# Tuning a nanobody against a bacterial thioesterase

The starting design is a 113-residue nanobody that sits against a strand and nearby loops of a YbgC/FadM family acyl-CoA thioesterase. The structures and binding effects here are all computed, not measured, and may be mistaken.

The target: MSRTDFVFPVRIHYEDTDAGGVVYHANYPRYMARTRTECLRELGHELVKLEQDFIFAVRSVSIDFLKPVFLNDLLQVHVTVARKGKTSLDIRHEIYRENIIVCHADVNVAGHVASSFRPQAIPFEVG

The starting nanobody, numbered sequentially rather than by an antibody scheme: QVQLQESGGGLVQPGGSLRLSCAASGTTVRRSSLGWYRQAPGKERELVASIYTGNIAVYAESVEGRFTISRDNVKNTLYLQMNSLKPEDTAMYYCRDFIRNSWGQGTQVTVSS

Predicted structure:
């Protein structure tokens, strides 16, 4: 049984779907990024860029699309910090409809000084 | 170890009300993301209501307007208030902690005329 650190809901609306009524695959990374932002908000780090001159940048994304998702589906988007490094995080996302996994991804994000974009150690606790 | 224990199920007439409780131990409900699921005979388990950070609540279309999910942080308990019950609401109801992927044992709700 996999552990998760954070979960956030996404309801599928008409604008999420293509002409065939299926969620357009390019939208899944957007749901994942939104969920990572909400996770930082829950941890109290929503203003880190302004207060600490720090930003995460995505270095890599690997996504598996497992099942179609349709209009009015309610998704649960998971965040798990799979590995915490000094300057980077390996994040696993799982997206569920009910108890059925529909998509999963591995994302590597790296910390940077926001003003200069130089690599930087993560200045707060995660995970 | 996280344990979830449901109660409050029973037999009720159509149009009636029940309040389900899910007492949590080994975790807190205050910051958890939690949900109520149900499983009718011969059907797959489905998500009925869920509650997230900021007390954001989301409902299945079939129960929206009739059911209300809430939590009591002092009693460390998740609730499902079920109003205007219909025969199709008959099912075993389970609570779930999404973070720890923990389930309760279930409480039976039967709506019959």

The binder's CDR2 covers target residues F6 to P9, while CDR3 lies along target T4, F6, V7 and Q76. In CDR1, R31 forms a salt bridge with target E42, and the framework meets target E98 and N99. Each design is compared with the template, meaning the best design so far.

## CDR3 and the target's N-terminal stretch

Binder I99 rests against target T4 and F6 and shares a backbone hydrogen bond with T4. Would I99A be predicted to bind less well than the template? Yes, less well. The model finds no dependable placement, perhaps because this setting needs the contact that isoleucine supplies.

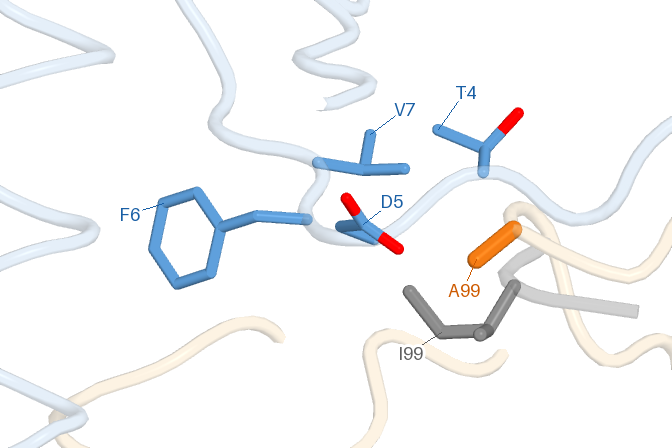
I99A beside target T4, D5, F6 and V7, with the old side chain gray, the new one orange and target residues blue. Throughout, dashed lines are the polar contacts of just the one model drawn; the text counts only contacts that most of the models share.

Next door, binder F98 leans on target V7 and Q76. Is predicted binding preserved, improved or reduced following F98S? Reduced. The docking becomes uncertain, and a small, polar serine probably leaves too much of that surface uncovered.

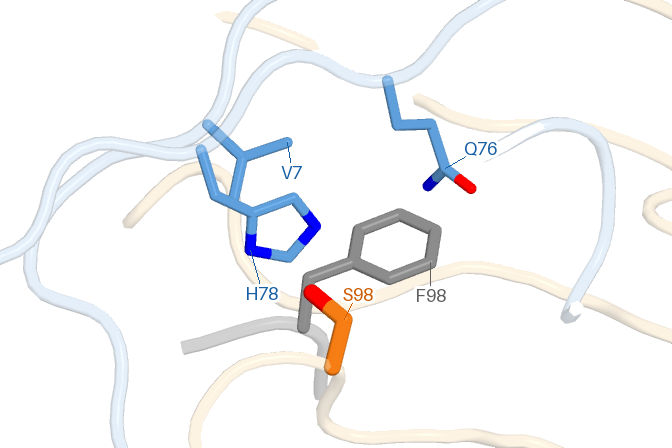
F98S laid onto the earlier design's pose, near target V7, Q76 and H78.

Binder R100 has no steady partner on the target. Does R100S improve predicted binding? Yes, it goes up, and this becomes the template. S100 grazes target R3, and binder N101 now touches target M1 and hydrogen bonds to its backbone. Removing a positive charge near R3 may relieve repulsion.

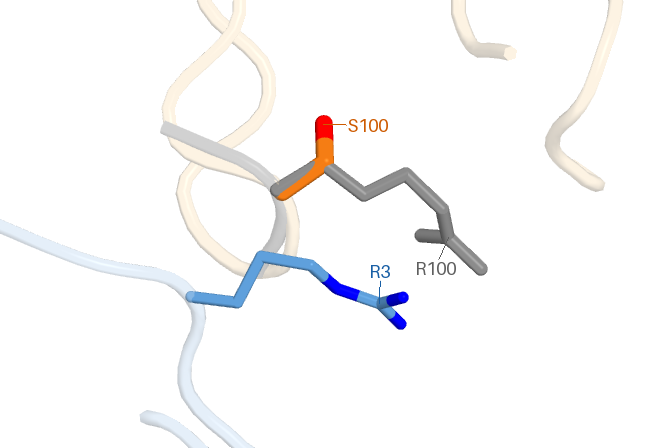
R100S beside target R3.

## Either side of the strand: CDR2 and CDR3

In CDR2, binder T53 touches target E42. Is T53S predicted to bind more tightly or more loosely? More tightly, so the edit stays. S53 hydrogen bonds to E42 and touches target F6, while binder S33 gains a hydrogen bond to the backbone of target V7. Dropping threonine's methyl may let the hydroxyl find a better angle.

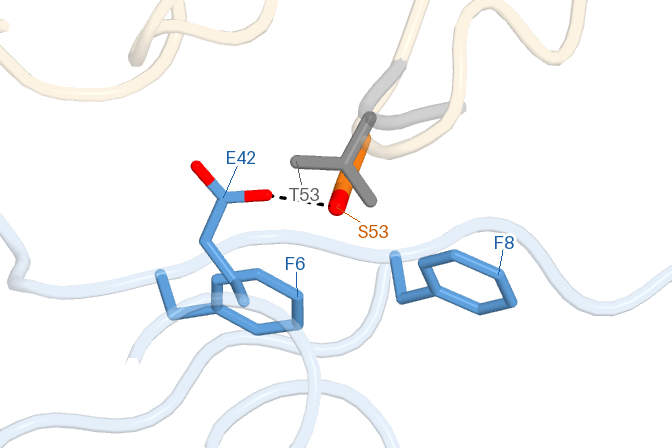
T53S among target F6, F8 and E42.

Would F98M, replacing the binder's ring against target V7 and Q76, weaken predicted binding? No, it does about as well, and the template is unchanged. Methionine keeps both contacts, while binder Y52 gains contact with target Q76 and binder W103 with target N99. A sizable nonpolar side chain seems sufficient here, aromatic or not.

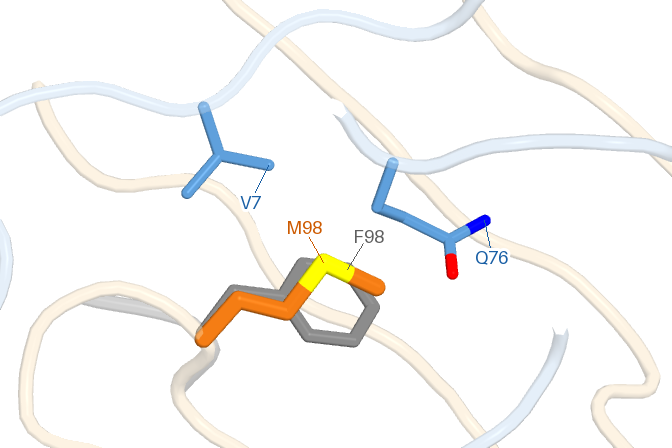
F98M against target V7 and Q76.

Binder F98 still meets target V7 and Q76, and I99 now lies against target T4, F6 and V7. What happens to predicted binding with F98M and I99A together? It improves, and both edits join the template.

M98 holds the same partners, and A99 keeps only the backbone bond to T4. Binder S33, S53 and S100 settle against target V7, F8 and R3 respectively, though binder Y52 loses a hydrogen bond to Q76. Since F98M alone is neutral, alanine appears to help in this setting, perhaps by letting neighbors sit closer. Its earlier setback comes in a sequence that differs at positions 53, 98 and 100.

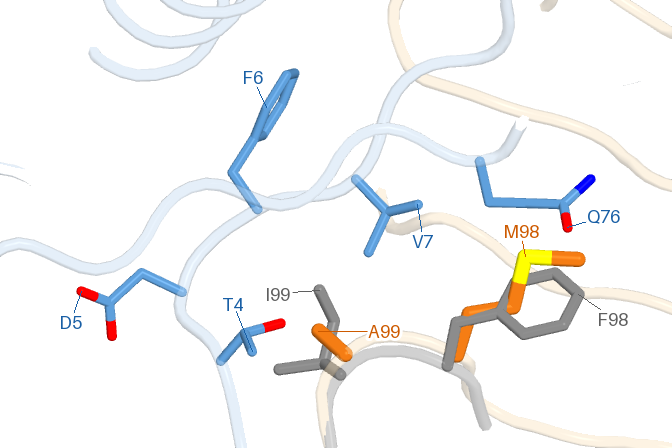
F98M and I99A alongside target T4, D5, F6, V7 and Q76.

## CDR2 across the target's strand

Binder Y52 spans target V7, F8 and P9. Does Y52N raise predicted binding? No, it binds far worse. No convincing complex emerges, and asparagine is probably too short to cover that nonpolar stretch.

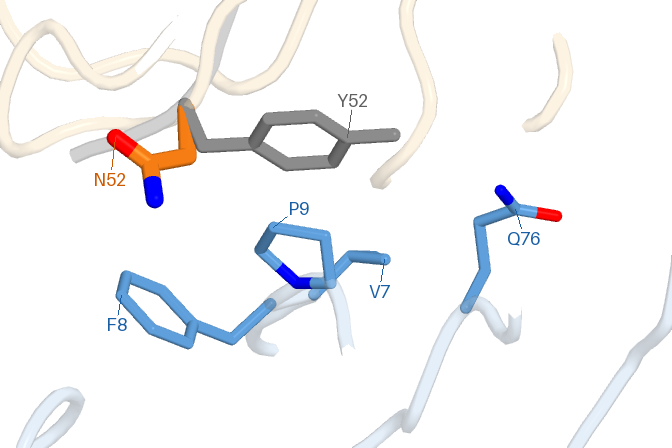
Y52N laid onto the earlier design's pose, by target V7, F8, P9 and Q76.

Beside that tyrosine, binder S53 touches target F6 and F8 and hydrogen bonds to E42. Do Y52M and S53G together make the predicted grip tighter or looser? Much looser. The model cannot place the binder reliably. A ring and a hydrogen-bonding side chain disappear together, so this design cannot apportion the loss.

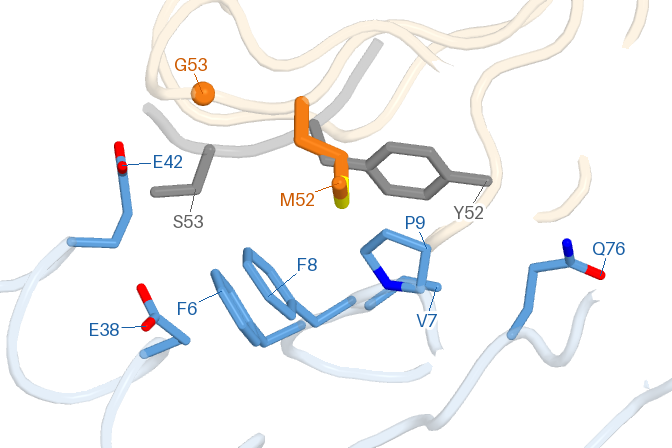
Y52M and S53G laid onto the earlier design's pose, near target F6, V7, F8, P9, E38, E42 and Q76.

Binder S33, in CDR1, touches target V7 and bonds to its backbone, while binder V58 sits against target P9 and L74. Would S33M with V58L be expected to bind less well? Yes, far less well. The binding position is left unresolved. Both edits add bulk, and either could crowd the interface.

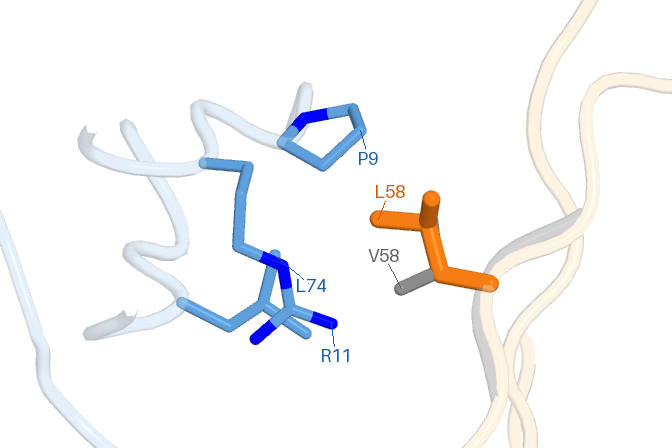
V58L laid onto the earlier design's pose, near target P9, R11 and L74.

Is predicted binding preserved, improved or reduced when V58E puts a charge at the binder's contact with target P9 and L74? Reduced. Glutamate forms a salt bridge with target R11 and still touches L74, but lets go of P9. Binder Y52 gains target Q76, and binder S53 loses target F8. The new ion pair apparently cannot make up for valine's compact fit.

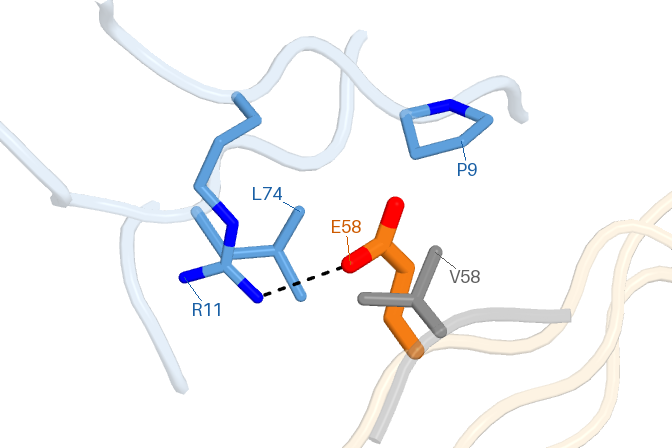
V58E among target P9, R11 and L74.

Y52F removes just the hydroxyl from the binder's ring over target V7, F8 and P9. Does that help predicted binding? No, it falls sharply, and the model loses its dependable pose. The template's contacts don't explain this: the hydroxyl may matter, but Y52 shows no hydrogen bond to the target at this stage.

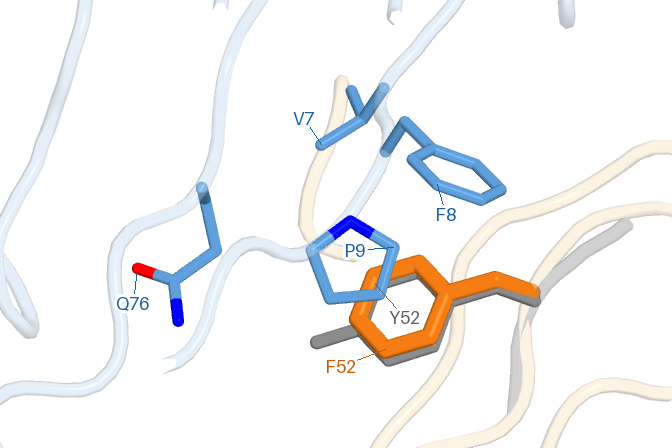
Y52F near target V7, F8, P9 and Q76.

On its own, V58L lengthens the binder side chain facing target P9 and L74 by one carbon. Is the predicted hold tighter or looser? Far looser, with no settled docking. The site seems to prefer valine's short, branched shape. This edit could account for the earlier paired result, leaving the effect of S33M unknown.

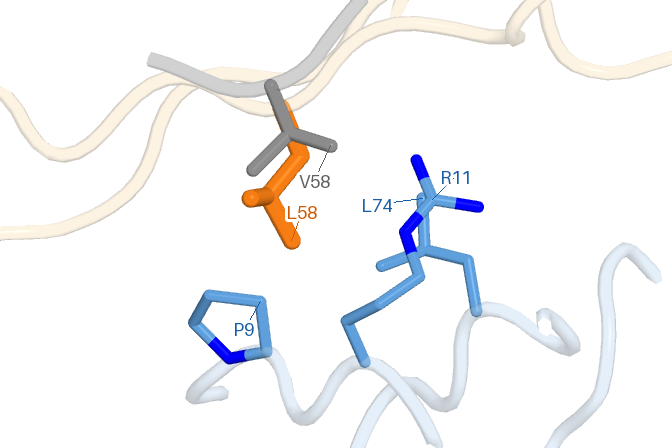
V58L beside target P9, R11 and L74.

Binder S53 contacts target F6, F8 and E42, and binder N101, in CDR3, touches target M1. Would S53M with N101L lower predicted binding? Yes, greatly. M53 keeps F6 and E42 but loses F8 and the hydrogen bond, while L101 only brushes target H78 and Y96. CDR3 also gives up contacts with target R3 and V7 and its backbone bond to T4. The loop may have shifted, though neither edit can be singled out.

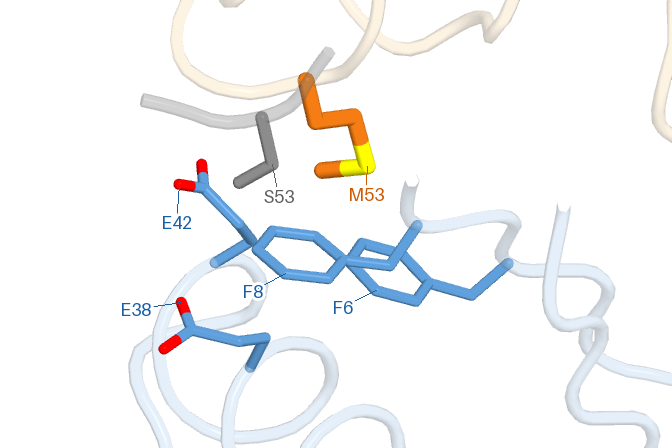
S53M near target F6, F8, E38 and E42.

Y52R swaps the binder's ring on target V7, F8 and P9 for a long, charged chain. How does predicted binding fare? It is heavily reduced, and no trustworthy arrangement appears. Arginine presumably cannot reproduce tyrosine's particular fit on this mostly nonpolar patch.

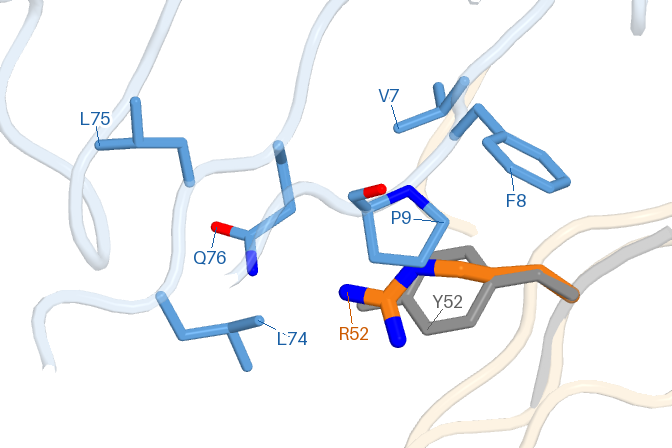
Y52R laid onto the earlier design's pose, near target V7, F8, P9, L74, L75 and Q76.

Binder I56 has a single partner, target F8. Does I56S make for better predicted binding? No, much worse. The binder's placement becomes doubtful, suggesting that nonpolar cover for F8 matters more than one contact would imply.

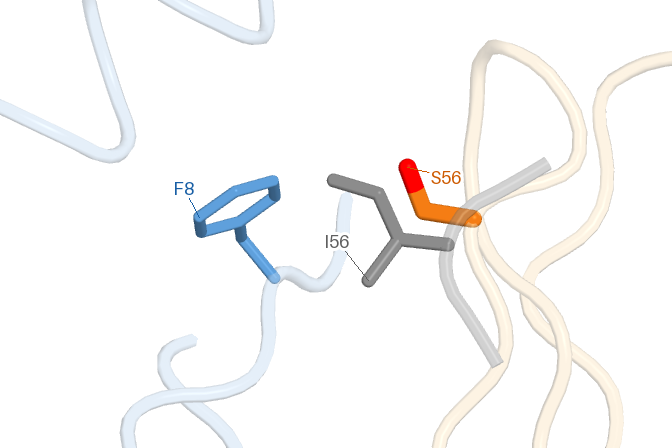
I56S beside target F8.

## Around the core: CDR1, CDR2 and CDR3

Binder R96, at the base of CDR3, now only skims target M1 and N99. Is R96Q predicted to bind more tightly or more loosely? More tightly, and it becomes the template. Q96 hydrogen bonds to N99, binder L47 rests against target E98, and binder Y52 touches and hydrogen bonds to target Q76. A shorter, neutral amide probably pairs more easily with the target's asparagine.

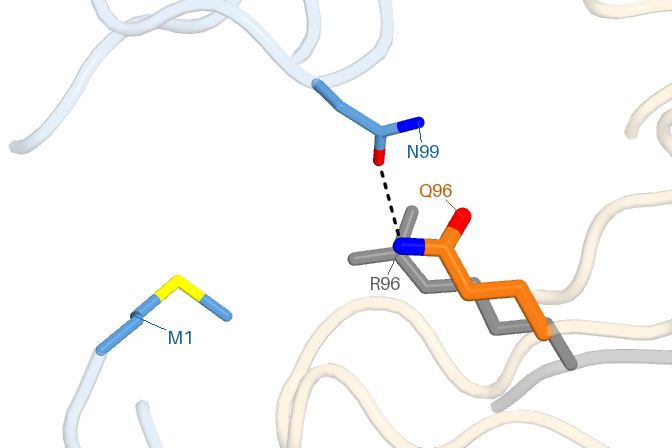
R96Q near target M1 and N99.

Binder S33 lies against target V7 and hydrogen bonds to its backbone. Would S33A be expected to bind less well? No, better, so it is carried forward. Alanine keeps the V7 contact without the bond. Binder T27 gains a hydrogen bond to target R3, while binder N101 leaves target M1. A methyl may suit valine's surface better than a hydroxyl that must shed water to fit.

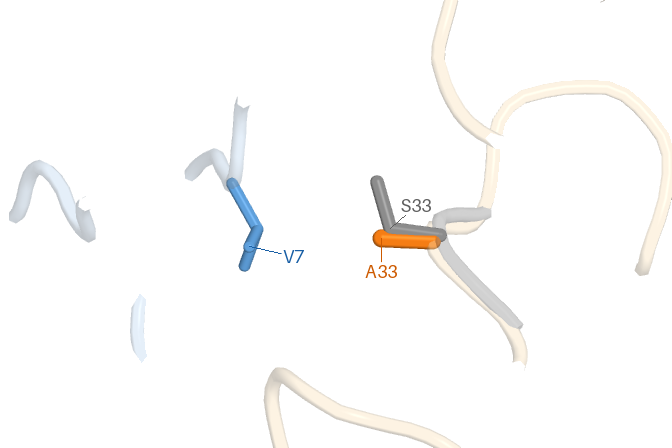
S33A against target V7.

Binder Y52 now covers target V7, F8 and P9 and also hydrogen bonds to Q76. Is predicted binding preserved, improved or reduced following Y52M alone? Greatly reduced, with the complex poorly defined. Methionine is nonpolar but offers neither ring nor hydroxyl, and the site seems to need tyrosine's combination.

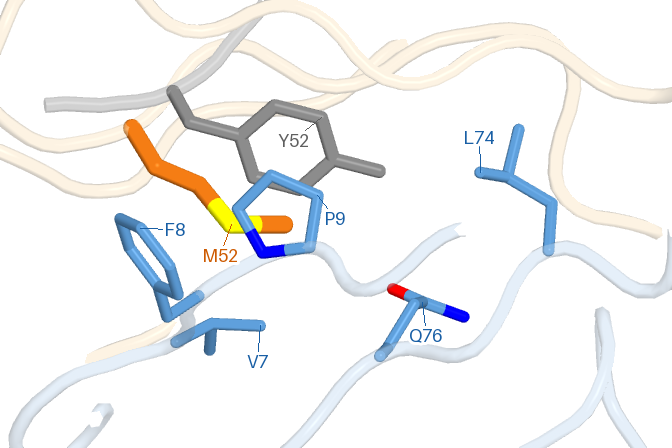
Y52M laid onto the earlier design's pose, near target V7, F8, P9, L74 and Q76.

Binder S100 makes only glancing contact with target R3. Does S100A boost predicted binding? No, it stays about the same, and the template keeps serine. Alanine grazes R3 too. Binder S53 gains target F8, while hydrogen bonds from binder T27 to target R3 and binder Y37 to target N99 disappear. Either small, neutral residue seems acceptable at this edge.

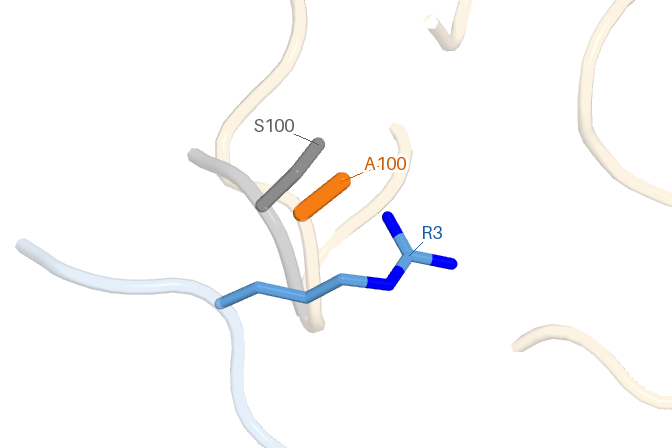
S100A beside target R3.

## The whole interface

The best design carries S33A, T53S, R96Q, F98M, I99A and R100S. It is predicted to bind far better than the start, with a confidently modelled interface.

Its sequence: QVQLQESGGGLVQPGGSLRLSCAASGTTVRRSALGWYRQAPGKERELVASIYSGNIAVYAESVEGRFTISRDNVKNTLYLQMNSLKPEDTAMYYCQDMASNSWGQGTQVTVSS

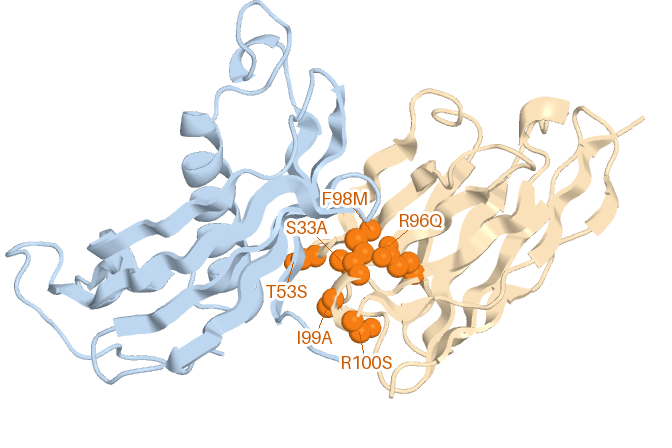
The final complex, with the target pale blue, the binder pale orange and side chains that differ from the start as orange spheres.

The predictions favor a closely fitted cover over target V7, F8, P9 and L74. On the binder, that means tyrosine at 52, where even phenylalanine fares badly, nonpolar isoleucine at 56 and compact valine at 58. Position 98 wants a sizable nonpolar side chain, such as methionine, against target V7 and Q76.

Around that core, the predictions favor smaller binder residues: alanine at 33, serine at 53 to bond with target E42, glutamine at 96 to pair with target N99, and serine or alanine at 100. Alanine at 99 keeps the backbone bond to target T4, but helps only with the changes at 53, 98 and 100 in place; which of them it needs is untested.

The modelled results argue against replacing binder Y52, putting serine at 56 or 98, adding length or charge at 58, and keeping arginine at 96 or 100. They favor the fit of a side chain over any single extra salt bridge or hydrogen bond.